Client: The target is a VOC domain-containing protein from Bacillus: MNTLRAGIHHIEFWVANLEESISFYNKLFSIIGWRKLNEIAYSTGESEIYFKEVDEEIVRTLGPRHICYQAIHREVVEEVADFLSSTKVKVIRGPIEMNHYSEGYYTIDFYDPNGFIVEVAYTPNAEM

The starting nanobody is: EVQLLESGGGEVQPGGSLRLSCAASGFTISNAIMSWYRQAPGKQREWVSTILRSGDTDYAESVKGRFTISRDNAKNTLYLQMSSLRAEDTAVYYCAKYNVNSNTPWDGLYSWGQGTLVTVKP

Here is the predicted structure of the unmutated complex.
């Protein structure tokens, strides 16, 4: 018997160039421990993320300003930083400690290839 | 009209090899993201491999190193070379074309072939 629980079941991102996004996110999600489900989809086992290629004439809405992915170890943040240094994407800040968020909060923020803001954070003492 | 016709399935011994083909019509295969999926009895359809418009390839972990996706643009045909086959590879294999700019629900995201059966004997 499956037990359903509250949470974000999935998020679908619209992108202009699917192959560019796949190239980037195959590497990013491998580093942060997400499994690839198919050519456009990734999961932790609890949530799924999909990418869909769309043209520029779609109806626009305000969406989330950024998404932060959980790093399960501090070293994951550093591995992301190393990966980003081999790409052309722009890092906004970090790696940097943000102890006023919570003790040991260690993070990096950047633009993805679509210009969407992404954060990867190690948060050992965040109370949720 | 998009049509995908798979062939090359059959029975094979463990450790054996097969090459699947998918003849495409109604579009140019090199302009499309093309994939192989498979479905074993009683299970959901499972991603196997993808070849991108660029020619770059990707594979599910369960088949990496054993399966090779390729295409022949002159013949407008997608291939899956399968080697080191195991009992768990038994399934109907489907060719799939990704549909760009689709506003359809998730199940309209791909155009599918009819499938070809691969049986790896125990």
């Amino acid at each position: 018997m499956n037990t359903l629980r509250a949470g974000i079941h999935h998020i679908e991102f619209w992108v202009a160039n699917l192959e560019e996004s796949i190239s980037f996110y195959n590497k990013l999600f491998s580093i942060i421990g997400w499994r690839k489900l198919n050519e456009i989809a990734y999961s932790t086992g609890e949530s799924e993320i999909y990418f869909k290629e769309v043209d520029e004439e779609i109806v626009r809405t305000l969406g989330p300003r950024h998404i932060c992915y959980q790093a399960i170890h501090r070293e994951v943040v550093e591995e992301v930083a190393d990966f980003l240094s081999s790409t052309k994407v722009k890092v906004i800040r970090g790696p940097i400690e943000m102890n006023h968020y919570s003790e040991g909060y260690y993070t990096i923020d950047f633009y993805d290839p679509n210009g969407f803001i992404v954060e990867v954070a190690y948060t050992p003492n965040a109370e949720m | 009209e998009v049509q995908l016709l798979e062939s090359g399935g059959g029975e094979v011994q463990p450790g054996g090899s097969l090459r699947l083909s998918c003849a495409a019509s109604g579009f140019t295969i090199s302009n499309a993201i093309m994939s192989w999926y498979r479905q074993a009895p009683g299970k959901q359809r499972e991603w196997v491999s993808t070849i991108l418009r660029s020619g770059d390839t990707d594979y599910a972990e369960s088949v990496k190193g054993r399966f090779t996706i390729s295409r022949d643009n002159a013949k407008n045909t997608l291939y899956l070379q399968m080697s080191s086959l195991r009992a768990e590879d038994t399934a109907v294999y489907y060719c799939a074309k990704y549909n760009v700019n689709s506003n359809t629900p998730w199940d309209g995201l791909y155009s599918w072939g009819q499938g070809t059966l691969v049986t790896v004997k125990p």

Consultant: All structures and binding effects discussed here are computed, not measured.

Client: Take L52F, numbering straight along each chain. The binder's Leu52, in CDR2, rests against target Glu19. Would this mutant bind better or worse than the starting design?

Consultant: Neither; it is predicted to bind about the same, so the starting design is the current lead. Phe52 still lies against target Glu19, but binder Arg53 loses its hold on that glutamate, and binder Asp56 now sits near it, acid beside acid. These shifts may offset any benefit from the ring.

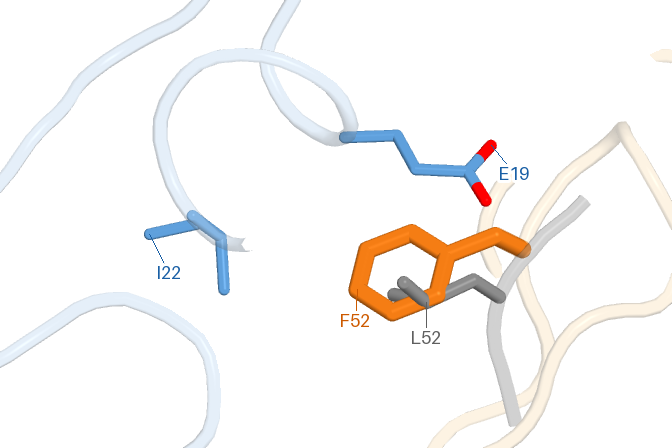
L52F is shown with target Glu19 and Ile22, with the old side chain gray, the new one orange and target residues blue. Only one of the repeated predictions is pictured each time, with dashes for its possible hydrogen bonds; only those that persist from model to model count as bonds in the text.

Client: In the binder's CDR3, Val100 touches target Glu53. Asn101 pairs with that residue backbone to backbone, contacts target Val54 and Asp55, and hydrogen-bonds to the latter's backbone. Does V100K+N101G affect binding?

Consultant: It seems to: predicted binding improves, and this becomes the current lead. Lys100 keeps the contact with target Glu53 and adds a salt bridge to Asp55, while Gly101 retains just the backbone pairing. A positive charge plausibly suits this acidic stretch, though the two edits cannot be judged separately.

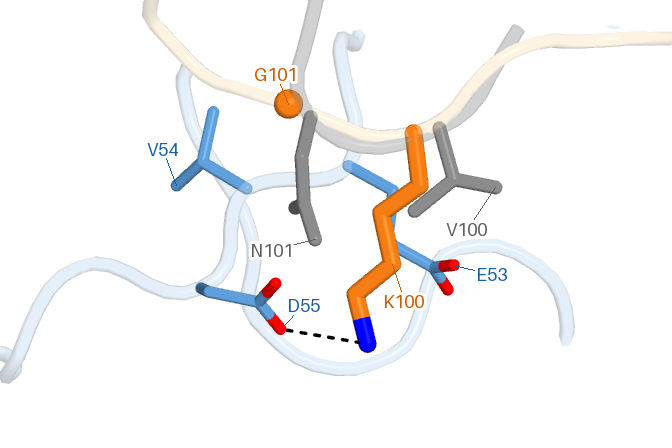
V100K+N101G is shown with target Glu53, Val54 and Asp55.

Client: Binder Ser35, in CDR1, grazes target Glu39. Binder Tyr98, in CDR3, leans on target Leu18 and hydrogen-bonds to the backbone of target Glu53. Is S35K+Y98I worse at binding than the current lead?

Consultant: Yes, it is predicted to be far worse, and both edits are dropped. No reliable bound arrangement emerges, so the new contacts are unknown. Lysine may be too long for its site, and isoleucine lacks tyrosine's hydroxyl; either could matter.

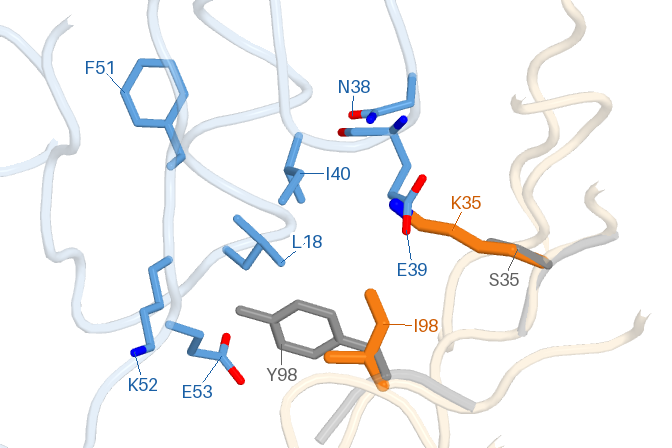
S35K+Y98I is laid onto the current lead's pose, near target Leu18, Glu39 and Glu53.

Client: Binder Thr50, in CDR2, sits against target Glu39, which binder Ser35 only brushes. With S35A+T50L, is binding increased, decreased or unchanged?

Consultant: Decreased, by a large predicted margin, so the current lead stands. Ala35 and Leu50 touch target Glu39 much as their predecessors do, and binder Tyr37 now presses against it too. The contacts don't explain the loss, though surrounding a carboxylate with nonpolar groups in place of hydroxyls could be costly.

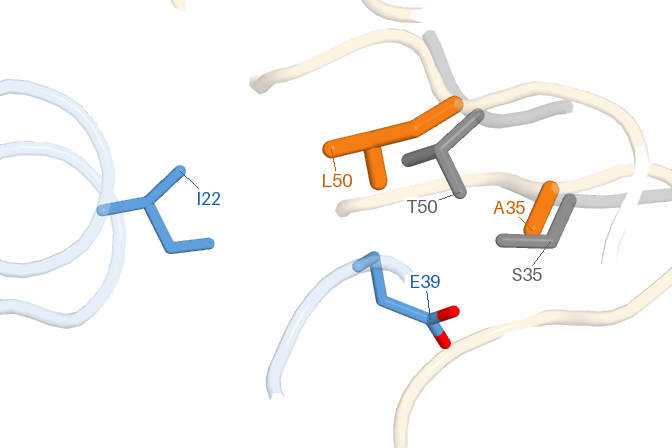
S35A+T50L is shown with target Ile22 and Glu39.

Client: Binder Tyr110, in CDR3, lies against target Glu39 and hydrogen-bonds to it. True or false: with Y110R, the nanobody no longer binds as well as the current lead.

Consultant: False; it is predicted to bind better, and this mutant becomes the current lead. Arg110 forms a salt bridge with target Glu39. That acidic loop residue probably prefers a positively charged partner to a neutral hydroxyl.

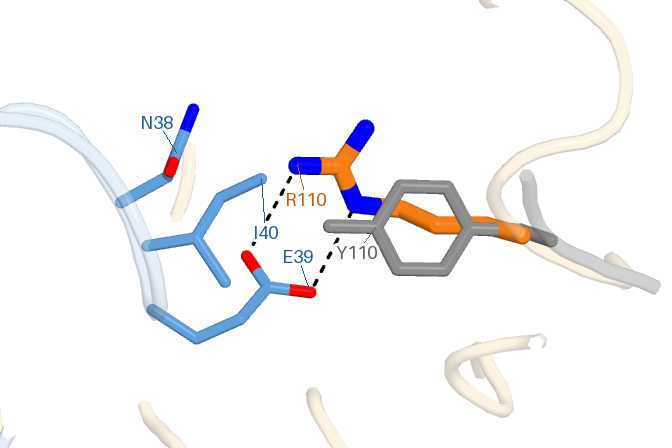
Y110R is shown with target Asn38, Glu39 and Ile40.

Client: Binder Arg53, in CDR2, forms salt bridges with target Glu19 and Glu53, and its backbone bonds to Glu19. Binder Trp106, in CDR3, touches target Ile40 and Tyr50. Give me a call on R53K+W106P: keep, cut or indifferent?

Consultant: Indifferent; modelled binding is flat, and neither edit is carried forward. Lys53 stays against target Glu19 with its backbone bond intact, but the salt bridges go. Pro106 makes no lasting contact, while binder Ile33 gains one with target Glu39. The contacts don't show why these losses cost so little.

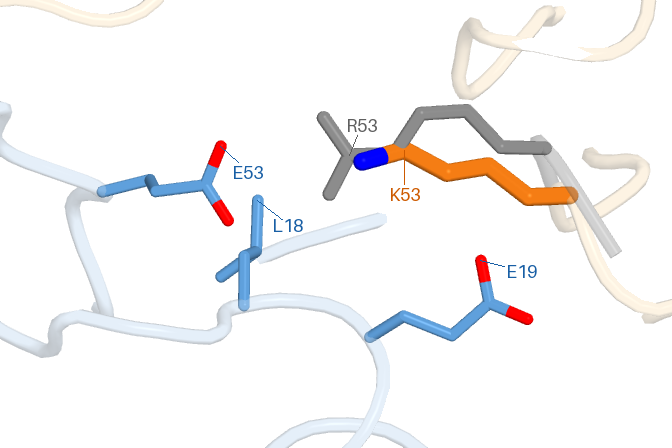
R53K is shown with target Leu18, Glu19 and Glu53.

Client: What about S35K alone, replacing the binder serine that skims target Glu39? Would it bind better or worse than the current lead?

Consultant: Far worse in the prediction, so Ser35 stays. The mutant has no dependable docked position. This lysine is damaging even without Y98I and despite the nearby acid, perhaps because there is no room for so long a side chain.

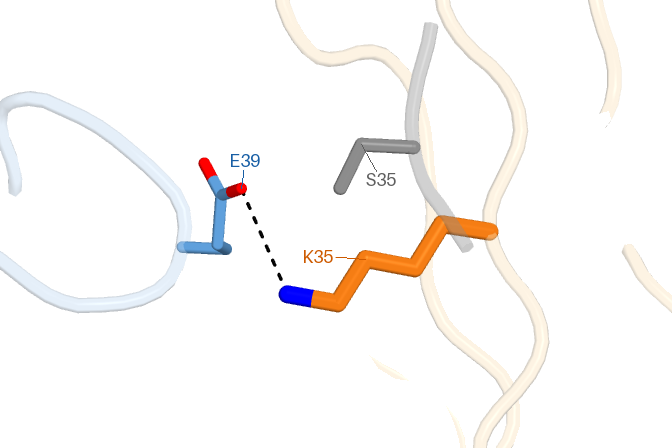
S35K is shown with target Glu39.

Client: Back to binder Arg53, which pairs with target Glu19 and Glu53. Tell me whether R53N affects binding.

Consultant: It seems to: computed binding weakens, so Arg53 stays. Asn53 hydrogen-bonds to target Glu19 but cannot form salt bridges. Binder Tyr98 also loses its bond to the target backbone, and binder Lys100 its bridge to target Asp55. Since the mutant carrying Lys53 holds level, positive charge here may matter more than any particular bridge.

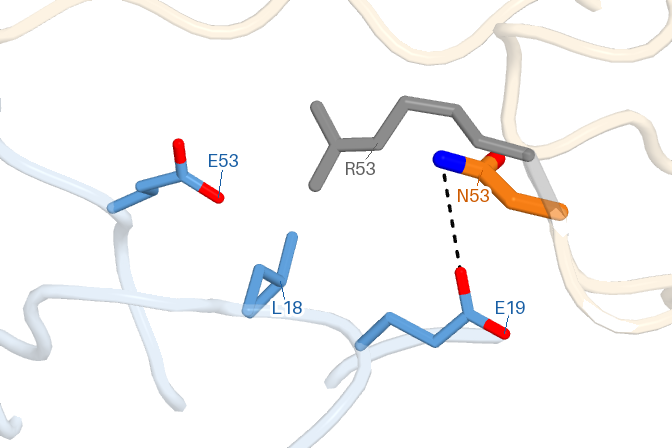
R53N is shown with target Leu18, Glu19 and Glu53.

Client: Binder Asp58, in CDR2, hydrogen-bonds to target Asn26 and forms a salt bridge with Lys36. Binder Tyr98 contacts target Leu18, Ile40 and the Glu53 backbone. Is D58T+Y98F worse at binding than the current lead?

Consultant: No, they are predicted to be comparable, and the current lead is unchanged. Thr58 rests on target Asn26 and Lys36, and Phe98 on target Leu18, Glu39 and Ile40. Both positions lose their polar bonds, and binder Arg53 and Lys100 lose their bridges to target Glu53 and Asp55. Close packing may compensate.

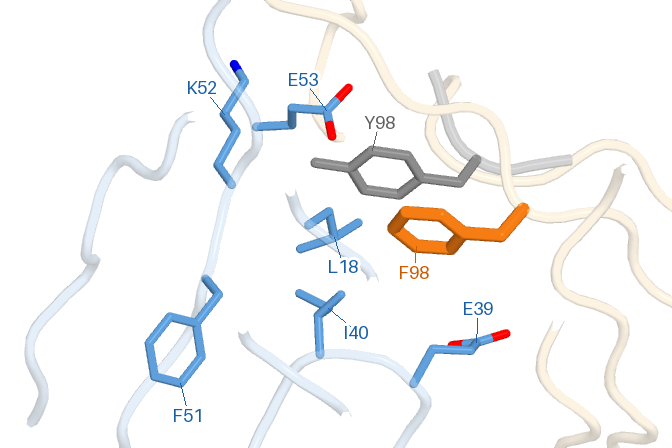
Y98F is shown with target Leu18, Glu39, Ile40 and Glu53.

Client: Binder Leu52 touches target Glu19, while Asp56, in the same binder loop, has no consistent target contact. Classify binding with L52F+D56S as increased, decreased or unchanged.

Consultant: Increased, by prediction, making this the current lead. Phe52 spans Glu19 and Ile22 on the target's helix, and Ser56 hydrogen-bonds to Glu19, although binder Arg53 loses its backbone bond and packing there. L52F alone is neutral in the starting design, so the gain may come from replacing an acid near target Glu19 with a hydrogen-bond donor, or from the edits working together.

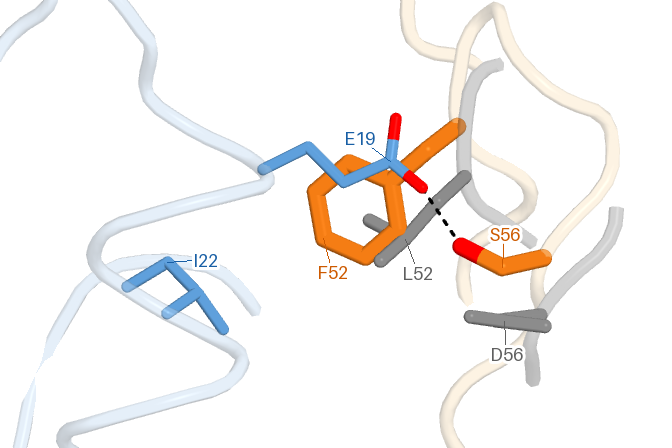
L52F+D56S is shown with target Glu19 and Ile22.

Client: Binder Thr50 contacts target Glu39, and binder Asp58 bonds to target Asn26 and Lys36. True or false: T50K+D58S no longer binds as well as the current lead.

Consultant: True; it is expected to bind far less well and is set aside. Its placement is too uncertain to read contacts from. The mutant carrying Thr58 manages without aspartate, so crowding by Lys50 is a reasonable suspicion, but neither edit is isolated.

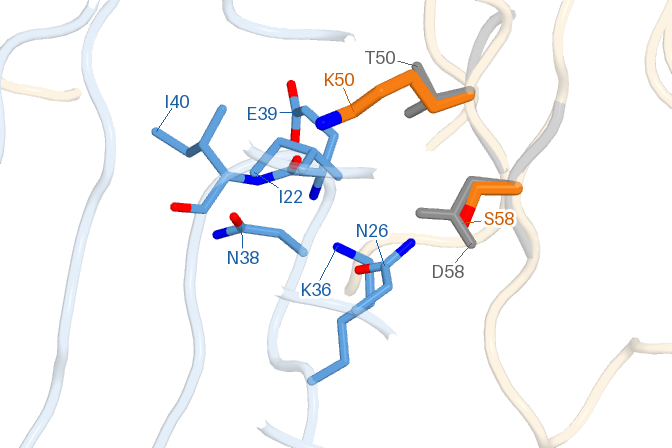
T50K+D58S is laid onto the current lead's pose, near target Asn26, Lys36 and Glu39.

Client: F52S+D58L replaces the binder's ring over target Glu19 and Ile22, and its aspartate facing target Asn26 and Lys36. Keep, cut or indifferent?

Consultant: Cut; predicted binding worsens sharply. Ser52 hydrogen-bonds to target Glu19 but misses Ile22, and binder Ser56 loses its own bond to that glutamate. Leu58 hardly reaches target Asn26 and Lys36. New hydrogen bonds elsewhere apparently cannot make up for the lost packing and charge pairing.

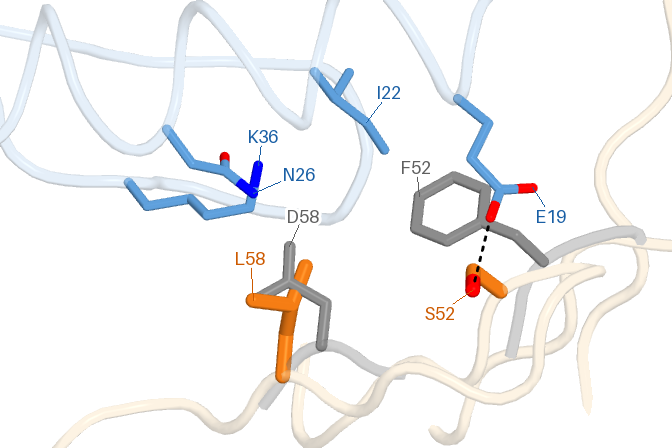
F52S+D58L is shown with target Glu19, Ile22, Asn26 and Lys36.

Client: Binder Arg110 has a salt bridge to target Glu39. Would R110Y bind better or worse than the current lead?

Consultant: Worse, as modelled, so Arg110 stays. Tyr110 touches and hydrogen-bonds to target Glu39, while binder Leu109 loses contact with target Lys52. The swap favors arginine in both directions, which supports the idea that charge pairing matters here.

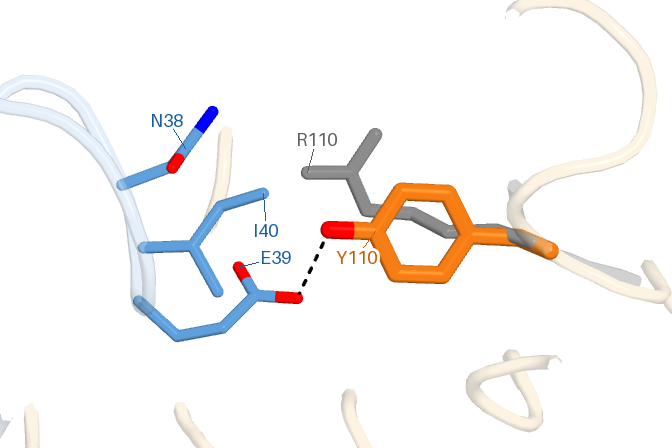
R110Y is shown with target Asn38, Glu39 and Ile40.

Client: Binder Ser35 lightly touches target Glu39, and binder Tyr98 covers target Leu18 and Ile40 while bonding to the Glu53 backbone. Does S35H+Y98I affect binding?

Consultant: It seems to: predicted binding weakens, and neither edit is kept. His35 presses on target Glu39, and binder Thr50 loses its contact there. Ile98 keeps the hydrophobic contacts without the hydrogen bond. Either the bulk of histidine or the loss of tyrosine could be responsible.

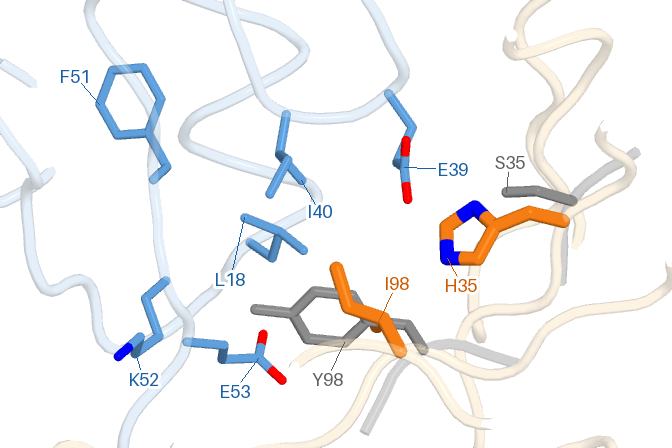
S35H+Y98I is shown with target Leu18, Glu39, Ile40 and Glu53.

Client: Binder Phe52 lies on target Glu19 and Ile22, and binder Arg53 forms a salt bridge with target Glu53. Is F52G+R53Q worse at binding than the current lead?

Consultant: Yes, the prediction is worse, so the current lead holds. Gly52 scarcely meets target Glu19, and Gln53 offers only a backbone hydrogen bond to it. Binder Lys100 also loses its bridge to target Asp55. Less packing and less positive charge may both contribute.

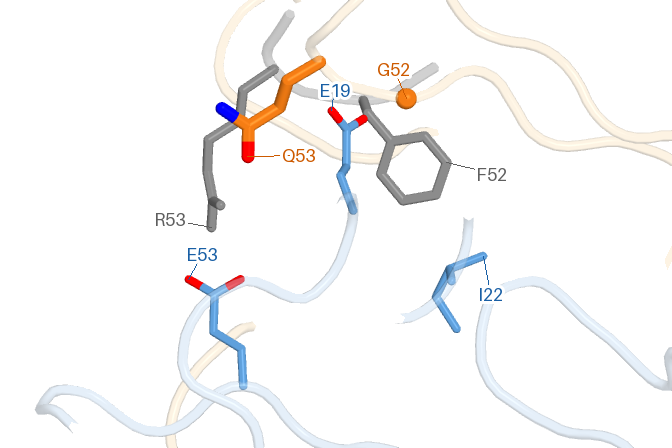
F52G+R53Q is shown with target Glu19, Ile22 and Glu53.

Client: F52N+D58N puts amides where binder Phe52 meets target Glu19 and Ile22, and where binder Asp58 bonds to target Asn26 and Lys36. Is binding increased, decreased or unchanged?

Consultant: Decreased in the computation, and the pair is dropped. Asn52 touches only target Glu19, and Asn58 only target Lys36, with no salt bridge. Losing the hydrophobic contact with target Ile22 is a plausible cause, though the edit at binder position 58 may share the blame.

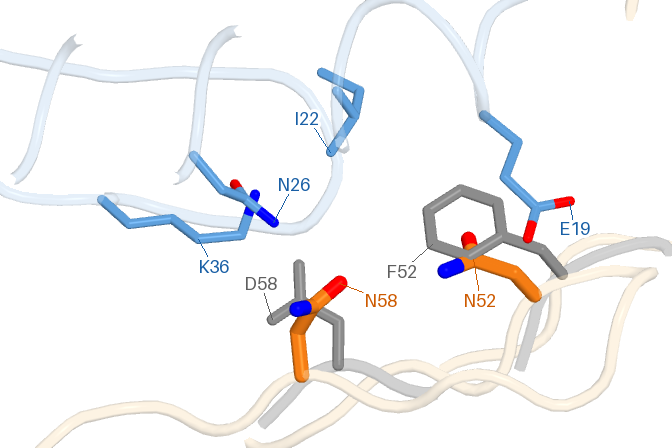
F52N+D58N is shown with target Glu19, Ile22, Asn26 and Lys36.

Client: Binder Phe52 covers target Glu19 and Ile22, while binder Lys100 runs along target Glu53 and pairs with Asp55. True or false: F52W+K100S no longer binds as well as the current lead.

Consultant: False; it is predicted to bind about as well, and the current lead stays. Trp52 spreads across target Leu18, Glu19, Ile22 and Glu39, and Ser100 hydrogen-bonds to target Glu53. The salt bridges to target Asp55 and Lys36 disappear, so broader packing may be balancing lost charge pairs.

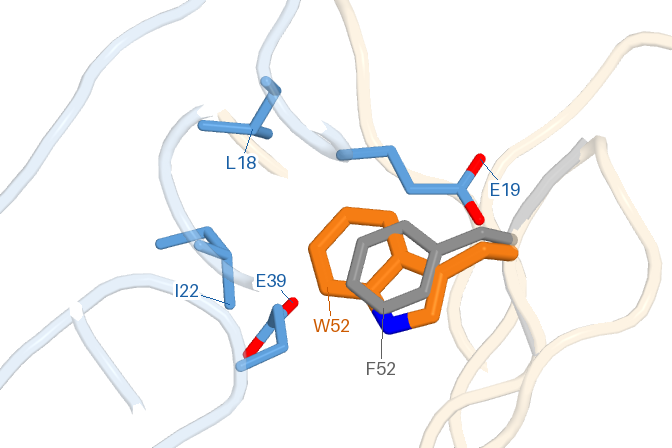
F52W is shown with target Leu18, Glu19, Ile22 and Glu39.

Client: Which design ranks highest overall?

Consultant: The one carrying L52F+D56S+V100K+N101G+Y110R. It is predicted to bind far better than the starting design, with moderate confidence in the modelled interface. Its sequence is: EVQLLESGGGEVQPGGSLRLSCAASGFTISNAIMSWYRQAPGKQREWVSTIFRSGSTDYAESVKGRFTISRDNAKNTLYLQMSSLRAEDTAVYYCAKYNKGSNTPWDGLRSWGQGTLVTVKP

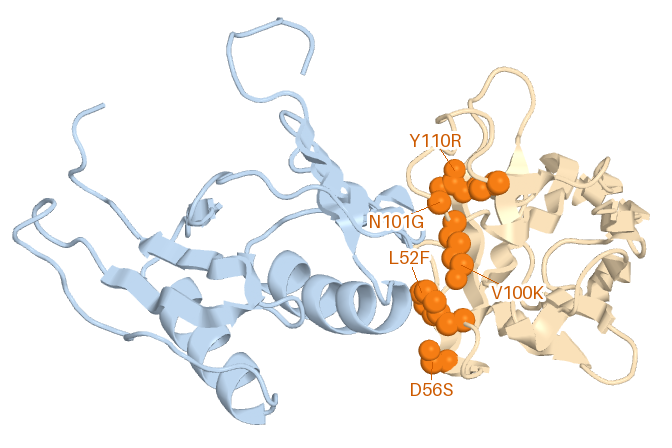
The whole final complex is shown with the target pale blue, the binder pale orange and the side chains that differ from the start as orange spheres.

Client: What does this target want from a binder?

Consultant: The predictions favor well-placed positive charges facing its acids: binder Arg110 against target Glu39, binder Arg53 against target Glu53, and binder Lys100 against target Asp55. Single edits support the two arginines, while the case for lysine is less direct. Beside that lysine, glycine is enough at binder position 101 to pair with the target's backbone.

At the target's helix, they favor an aromatic residue at binder position 52 that reaches target Ile22, together with a neutral hydrogen-bond donor at 56 for target Glu19. Binder Tyr98 covers target Leu18 and Ile40, and binder Asp58 meets target Asn26 and Lys36, though phenylalanine and threonine are jointly tolerated there. The binder's framework residues Tyr37 and Trp47 also contact target Glu39, but no mutant tests them.

The predictions favor keeping binder positions 35 and 50 small and polar. What to avoid is lysine at 35, asparagine at 53 and, on the weaker evidence of paired edits, bulk at 50 or a small side chain at 52. An acid on the target seems to reward a positive charge only where that side chain has room to fit.